The target was a helix-turn-helix domain-containing protein from Francisella, possibly just one domain of it: MKSKTQMILEHLQRGDTLSTWEAIQLYKSTRLPAVVKVLSNRGYQIENISPSKNRFGVYRLIKSKNNQTQH

The starting binder was an antibody Fv: VH: QVQLQQSGPGLVKPSQTLSLTCAISGDSISSVGTDWNWIRQSPSRGLEWLGRIRLFFFWTNDYALSVKSRITINPDTSKNQFSLQLNSVTPEDTAVYYCARHQKSLEGYYYIWGQGTLVTVSS VL: DIQMTQSPSSLSASVGDRVTITCRASQTVSFFLAWYQQKPGKAPKLLIYASDKLQSGVPSRFSGSGSGTDFTLTISSLQPEDFATYYCQQNYTGYTFGQGTKVEIK

In silico complex, binder last:
């Protein structure tokens, strides 16, 4: 069974954006910023491109998978 | 099966507003992880992305810089449609206009296009 | 505003040939690059997304590669149904298309 973190990583690796609201609806993940933090600590470069960062996040992966950062 | 059906006039006079509608069947316009786009194609300019709307909790618009001052894209959730309005048209806006759907998913994503509408801007 | 330049603008090829089309962005678009096929009178059809990911239902003879500014679409063995015009599109910001590459029968 894939974790929510893995499903979110695979979403971002397709080149799609993911909002906080979409993560709840698509993956039942209520803590997208925490998942992004975990992925960032693993070396993935993820930016928040939200037009209203204080209201919700919208994330995308800046680079495709980086084999040097797999943990 | 998701389908996009376009409607709107094929002839518009210069300085007027070009208006097109894209009707959605087989999916909801409010479907999570879906972007609703307008794209046009002309011999002189090729393919041009004009803009999109998407639901990030609120409806959010992104417009191409070349048309940002003249374009509006709106959802109509009650009719399951979205629209394009392009103000102050000139003959350079003559093109085939497409609506297009992009959906996020774990199986990859789909890009579904309407049938295309030729809009001629002429006196 | 990111300009996308395709090379070549057109090419002639025979069935069975390996065909390579390139796309260069005026500034980095990371991996946010798609390839489309278009036949006359039809809407474009998505072939490749995220630089190198094959869209469902697209034959495996199509492949994409590249990141940053330089991208390639390859058709490993050209088939009769592959004679069409091909477009790249960046999805990073402003979402612009290349000018197209027409693939014609030799």
């Amino acid at each position: 069974m894939k974790s929510k973190t893995q499903m979110i990583l695979e979403h971002l690796q397709r080149g799609d954006t993911l909002s906080t609201w979409e993560a709840i609806q698509l993956y039942k993940s209520t803590r997208l910023p925490a998942v992004v933090k975990v992925l960032s600590n693993r070396g993935y470069q993820i930016e928040n491109i939200s037009p209203s960062k204080n209201r919700f996040g919208v994330y995308r992966l800046i680079k495709s998978k980086n084999n040097q950062t797999q943990h | 099966q998701v389908q996009l059906q376009q409607s709107g006039p094929g002839l518009v006079k210069p300085s007027q507003t070009l208006s097109l509608t894209c009707a959605i069947s087989g999916d909801s316009i409010s479907s999570v992880g879906t972007d609703w786009n307008w794209i046009r194609q002309s011999p002189s300019r090729g393919l041009e992305w004009l803009g999109r709307i998407r639901l990030f909790f609120f409806w959010t618009n992104d417009y191409a810089l070349s048309v940002k001052s003249r374009i509006t894209i709106n959802p109509d959730t009650s009719k399951n449609q979205f629209s394009l309005q392009l103000n102050s048209v000139t003959p350079e806006d003559t093109a085939v206009y497409y609506c297009a759907r992009h959906q996020k998913s774990l199986e990859g994503y789909y890009y579904i296009w309407g049938q295309g509408t030729l809009v001629t801007v002429s006196s | 505003d990111i300009q996308m330049t395709q090379s070549p603008s057109s090419l002639s090829a025979s069935v069975g040939d390996r065909v390579t089309i390139t796309c260069r962005a005026s500034q980095t678009v990371s991996f946010f690059l798609a390839w489309y096929q278009q036949k006359p009178g039809k809407a474009p059809k998505l072939l490749i997304y995220a630089s190198d990911k094959l869209q469902s239902g697209v034959p495996s003879r199509f492949s994409g590669s590249g990141s940053g500014t330089d991208f390639t679409l390859t058709i490993s063995s050209l088939q009769p149904e592959d004679f069409a015009t091909y477009y790249c599109q960046q999805n990073y910001t402003g979402y612009t298309f290349g000018q197209g590459t027409k693939v014609e029968i030799k």

The site took in the target's helical residues Arg14, Trp21, Glu22 and Gln25, loop residues such as Gly15 to Thr17, Phe56 and Ile62 to Ser64, and strand residues Arg60 and Leu61. Binder residues are marked VH or VL, and numbering is sequential along each chain. All structures and binding outcomes here were computed, and none was measured. Each candidate was made from, and compared with, the best design so far, called the reference.

The first candidate examined VH H102R and Y109Q, both in CDR-H3. Predicted binding was essentially unaffected. VH Arg102 turned a hydrogen bond with the target's Asp16 into a salt bridge. VH Gln109 lay against Asp16 as the tyrosine had, and added hydrogen bonds to it and to the Arg14 backbone. VL Lys53 lost contact with Arg14. The extra polar bonds may only have repaid the cost of shedding water, and the reference stayed.

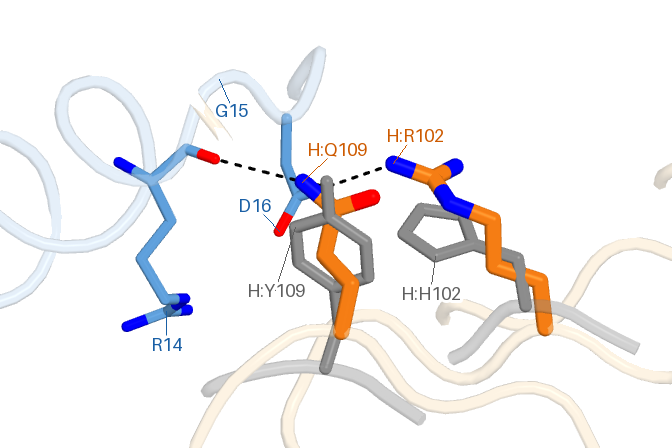
VH Y109Q and H102R beside the target's Arg14, Gly15 and Asp16, with old side chains gray, new ones orange and target residues blue. Throughout, dashed lines are the polar contacts of just the one model drawn; only those that persist from model to model count as bonds in the text.

Edited by VH S105G in CDR-H3, the binder was predicted to bind more strongly, and it became the reference. VH Ser105 had made a backbone hydrogen bond to the target's Arg14, whereas glycine only grazed His11, Arg14 and Tyr27. VL Lys53 again left Arg14. These contacts did not explain the gain, though glycine may have let the loop adopt an easier conformation.

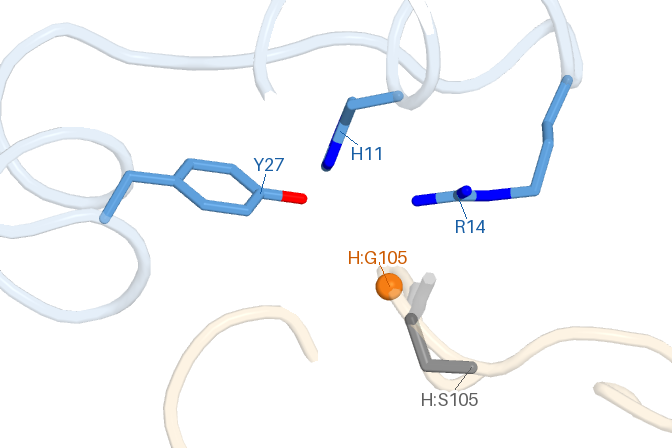
VH S105G near the target's His11, Arg14 and Tyr27.

The candidate with VH V32T and VL A50T was expected to bind far less avidly than the reference. VH Val32 in CDR-H1 had rested against the target's Trp21, Glu22, Gln25 and Leu26, and VL Ala50 in CDR-L2 against Arg14. No reliable pose emerged afterwards. Burying a hydroxyl at either spot could have been costly, but the replacements could not be separated.

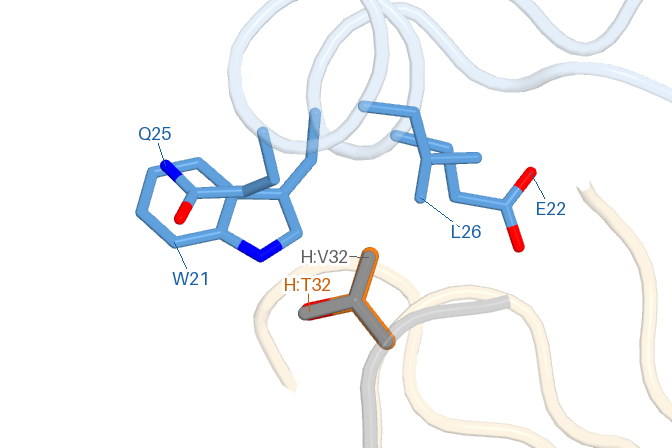
VH V32T with the target's Trp21, Glu22, Gln25 and Leu26.

Next came VH L55F with VL F31L, which greatly diminished predicted binding. In CDR-H2, VH Phe55 kept the leucine's contact with the target's Trp21, and VH Phe57 gained one with the target's Phe56. The visible loss was in CDR-L1, where VL Phe31 had spanned the target's Gly15 and Leu61 through Ser64, while leucine reached only Lys63. That made the missing ring the likelier cause.

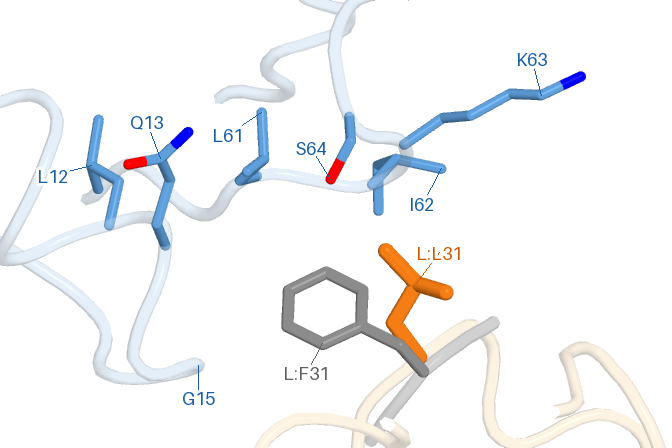
VL F31L with the target's Gly15 and Leu61 through Ser64.

With VH F56Y and VL A50V, the binder was modelled as binding less strongly. VH Tyr56 in CDR-H2 covered the same target residues as the phenylalanine: Ser19, Glu22, Phe56 and Val58. VL Val50 merely brushed Gln13 to Gly15 where alanine had sat against Arg14, and VL Phe31 slipped off Gly15. The branched valine may have pushed VL away, though the new hydroxyl could also have contributed.

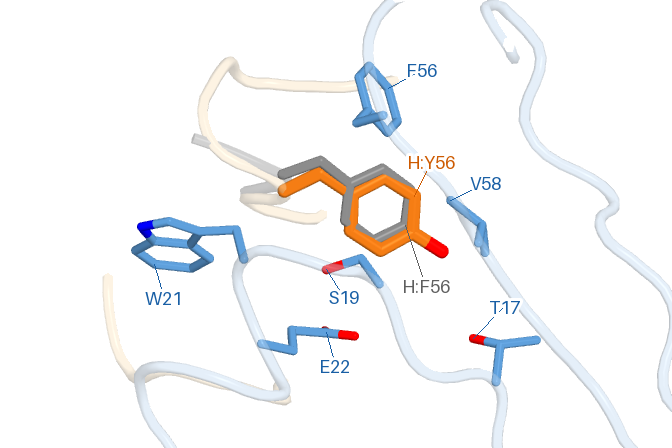
VH F56Y with the target's Ser19, Glu22, Phe56 and Val58.

The candidate carrying VL F31E and F32N was expected to bind far less avidly than the reference. These CDR-L1 rings had together covered the target's Gly15 and Arg60 through Ser64. With polar side chains in their place, the complex could not be placed with confidence. Nonpolar coverage probably mattered more here than offering an acid to the nearby basic residues.

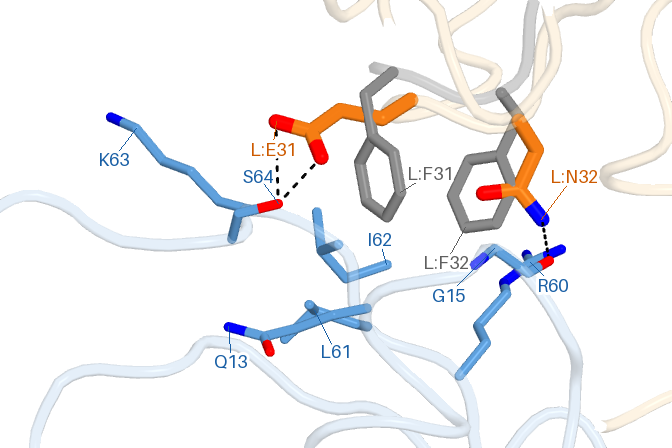
VL F31E and F32N with the target's Gly15 and Arg60 through Ser64.

VH L106D in CDR-H3 was examined with VL N91Q in CDR-L3, and predicted binding hardly changed. Both positions were marginal before and after, VH 106 near the target's Arg14 and VL 91 near Arg60. The aspartate formed no salt bridge with Arg14. VH Tyr109 gained a hydrogen bond to the Gly15 backbone, but the reference remained in place.

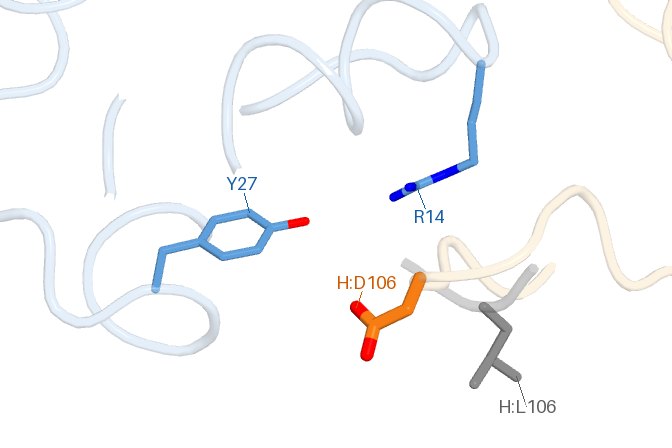
VH L106D near the target's Arg14 and Tyr27.

Given VH F57G and VL A50L, the binder was predicted to bind less strongly. Removing the ring from VH Phe57 in CDR-H2 nearly erased its contact with the target's Trp21. VL Leu50 reached Gly15 as well as Arg14, and VH Phe58 met the target's Phe56. However, VH His102 lost its bond to Asp16, VH Lys104 left His11, and VL Phe31 left Gly15. Either the lost aromatic packing or the added bulk could have shifted the fit.

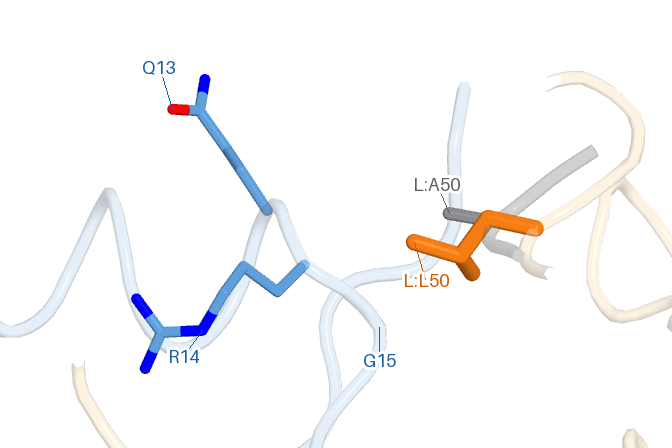
VL A50L with the target's Gln13, Arg14 and Gly15.

The candidate with VL F31I alone was expected to bind less avidly than the reference. Isoleucine made no lasting contact where phenylalanine had covered the target's Gly15 and Leu61 through Ser64. This single replacement suggested that hydrophobicity was not enough, and that the patch suited the reach and flat face of a ring.

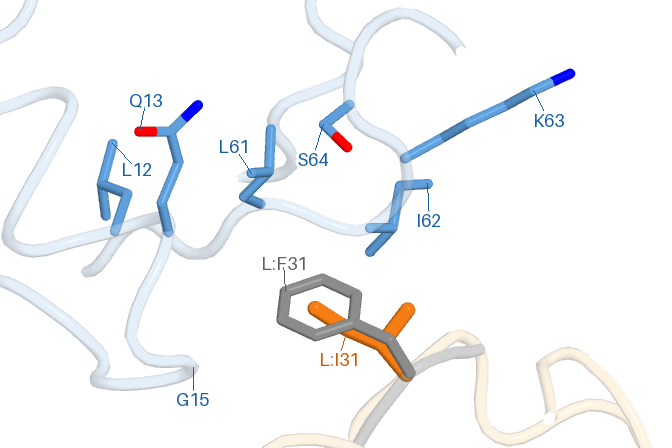
VL F31I with the target's Gly15 and Leu61 through Ser64.

VL F31I was then examined together with VH G105P. Predicted binding was sharply diminished. No dependable pose remained, so neither the patch under VL Phe31 nor the light touches of VH Gly105 around the target's Arg14 could be followed. Since F31I alone had cost less, proline probably added to the damage, perhaps by restricting the CDR-H3 backbone.

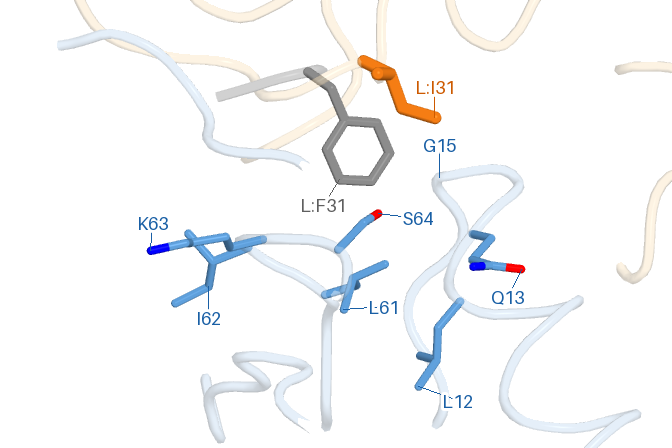
VL F31I beside the target's Gln13, Gly15 and Leu61 through Ser64.

Edited by VH G105Q and VL S30V, the binder was computed to bind less strongly. VH Gln105 restored the backbone hydrogen bond to the target's Arg14 that serine had once made. In CDR-L1, VL Val30 traded the serine's hydrogen bond to the Ile62 backbone for simple packing against that residue. Giving up either the glycine or the hydroxyl could have explained the decline.

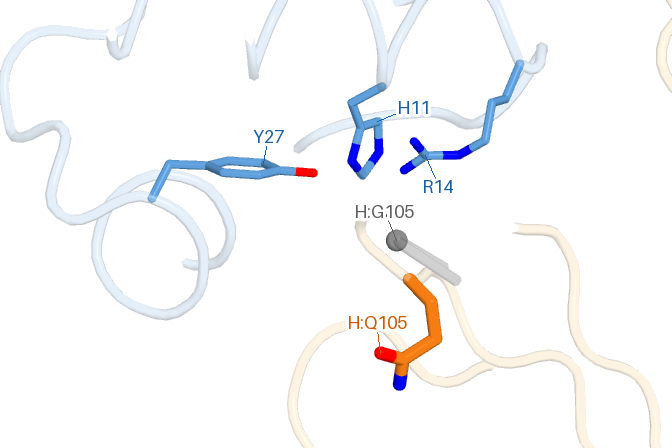
VH G105Q near the target's His11, Arg14 and Tyr27.

The candidate with VH L106M was expected to bind about as avidly as the reference, and was not kept. Methionine, like leucine, only skimmed the target's Arg14, consistent with a side chain at the rim of the interface.

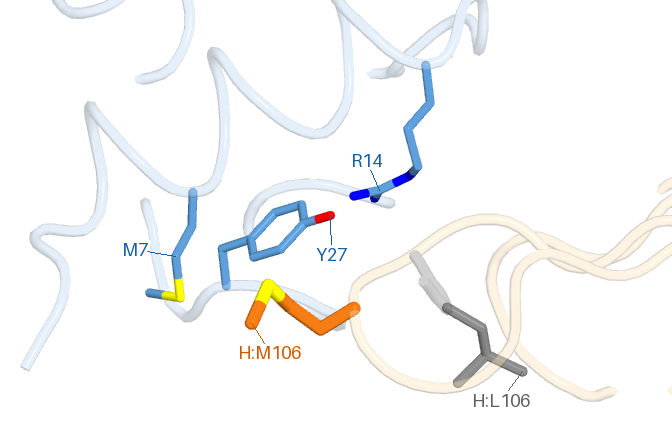
VH L106M near the target's Met7, Arg14 and Tyr27, with the old binder laid onto the new pose.

VH V32P and L106R were examined next. Predicted binding was enhanced, and this candidate became the reference. VH Pro32 retained only the target's Gln25 from the valine's broader patch, while VH Arg106 gained a backbone hydrogen bond to Arg14. VH Asp35 also came near the target's Glu22, a pairing of like charges. Proline may have preshaped CDR-H1, or the new bond may have helped, but neither replacement was tested alone.

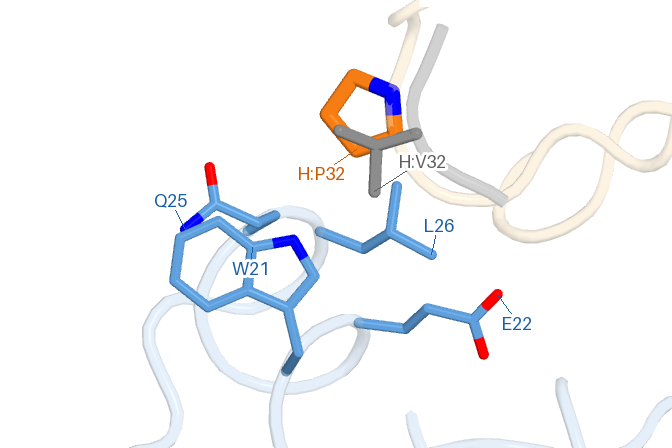
VH V32P with the target's Trp21, Glu22, Gln25 and Leu26.

With VH R54G and H102F, the binder was predicted to bind far less strongly. VH Arg54 in CDR-H2 had been hydrogen-bonded to the target's Thr17, and VH His102 to Asp16. Neither new residue stayed in contact. VH Tyr109 picked up a bond to Asp16 and VH Asp35 moved away from Glu22, but these changes apparently could not make up for the lost polar anchors.

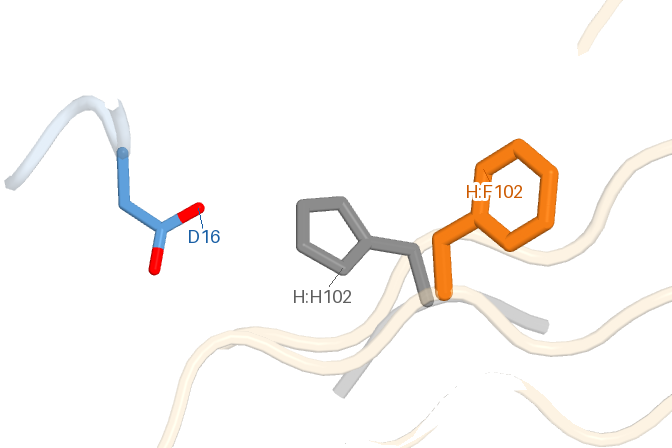
VH H102F beside the target's Asp16.

The candidate with VH R106K and VL Y49K was expected to bind about as avidly as the reference, which stayed. VH Lys106 lost the backbone bond to the target's Arg14. In the framework, VL Lys49 exchanged the tyrosine's packing against Arg14 for a salt bridge with Asp16, while VH Tyr109 settled against Arg14. Gains and losses may have cancelled.

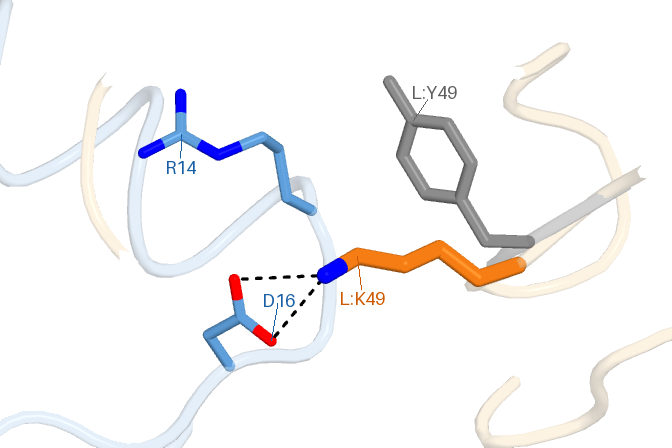
VL Y49K with the target's Arg14 and Asp16.

VH F56L was examined alongside VL F32L. Predicted binding was enhanced, making this the new reference. VH Leu56 gave up the target's Glu22 and Val58, kept Ser19 and Phe56, and added a backbone hydrogen bond to Ser19. VL Leu32 kept Gly15 but released Arg60, and VH Arg106 lost its bond to Arg14. A smaller side chain may have let CDR-H2 sit closer, though the credit could not be divided between the replacements.

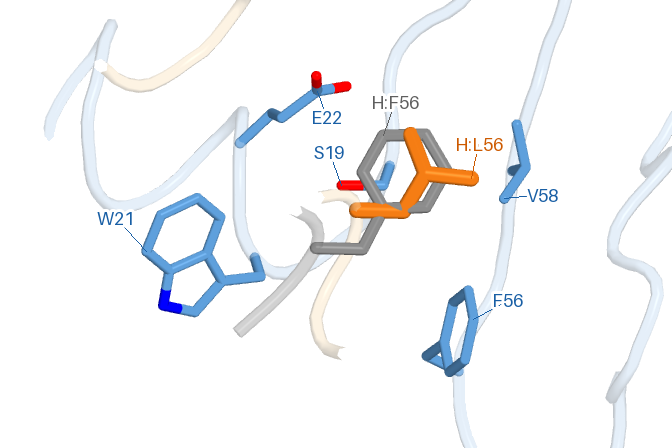
VH F56L with the target's Ser19, Trp21, Glu22, Phe56 and Val58.

That candidate was the best overall, carrying VH V32P, F56L, S105G and L106R plus VL F32L. It had a confidently modelled interface and was predicted to bind far better than the start: VH: QVQLQQSGPGLVKPSQTLSLTCAISGDSISSPGTDWNWIRQSPSRGLEWLGRIRLLFFWTNDYALSVKSRITINPDTSKNQFSLQLNSVTPEDTAVYYCARHQKGREGYYYIWGQGTLVTVSS VL: DIQMTQSPSSLSASVGDRVTITCRASQTVSFLLAWYQQKPGKAPKLLIYASDKLQSGVPSRFSGSGSGTDFTLTISSLQPEDFATYYCQQNYTGYTFGQGTKVEIK

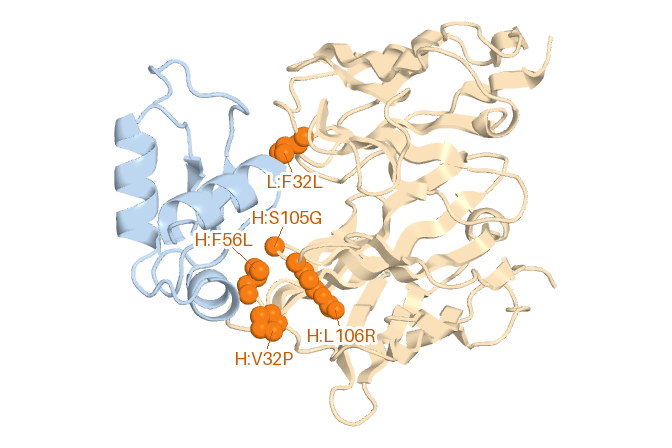
The whole final complex, with the target pale blue, the binder pale orange and side chains that differ from the start as orange spheres.

For this target, the predictions favored an aromatic ring at VL 31, covering the target's Gly15 and Leu61 through Ser64, and glycine over serine at VH 105. Those preferences had the clearest support, from single replacements. The best design also presented nonpolar VH Pro32, Leu55, Leu56, Phe57 and Phe58 to the surface around the target's Trp21 and Phe56, and VL Leu32 to Gly15.

The polar centre appeared to want hydrogen-bonding partners: VH Arg54 for the target's Thr17, VH His102 for Asp16, and VH Lys104, never varied, for Thr17 and a salt bridge to Glu22. VL Ser30 bonded to the target's Ile62 backbone, and VL Tyr92 engaged Arg60. VH 106 tolerated varied chemistry, and extra salt bridges to Asp16 brought no net predicted gain.

The predictions argued against aliphatic residues at VL 31, polar residues at VL 31 and 32 together, proline at VH 105, and stripping the polar groups from VH 54 and 102 together. Alanine looked safest at VL 50, since every larger residue there appeared in a candidate with weaker predicted binding, although always alongside another replacement.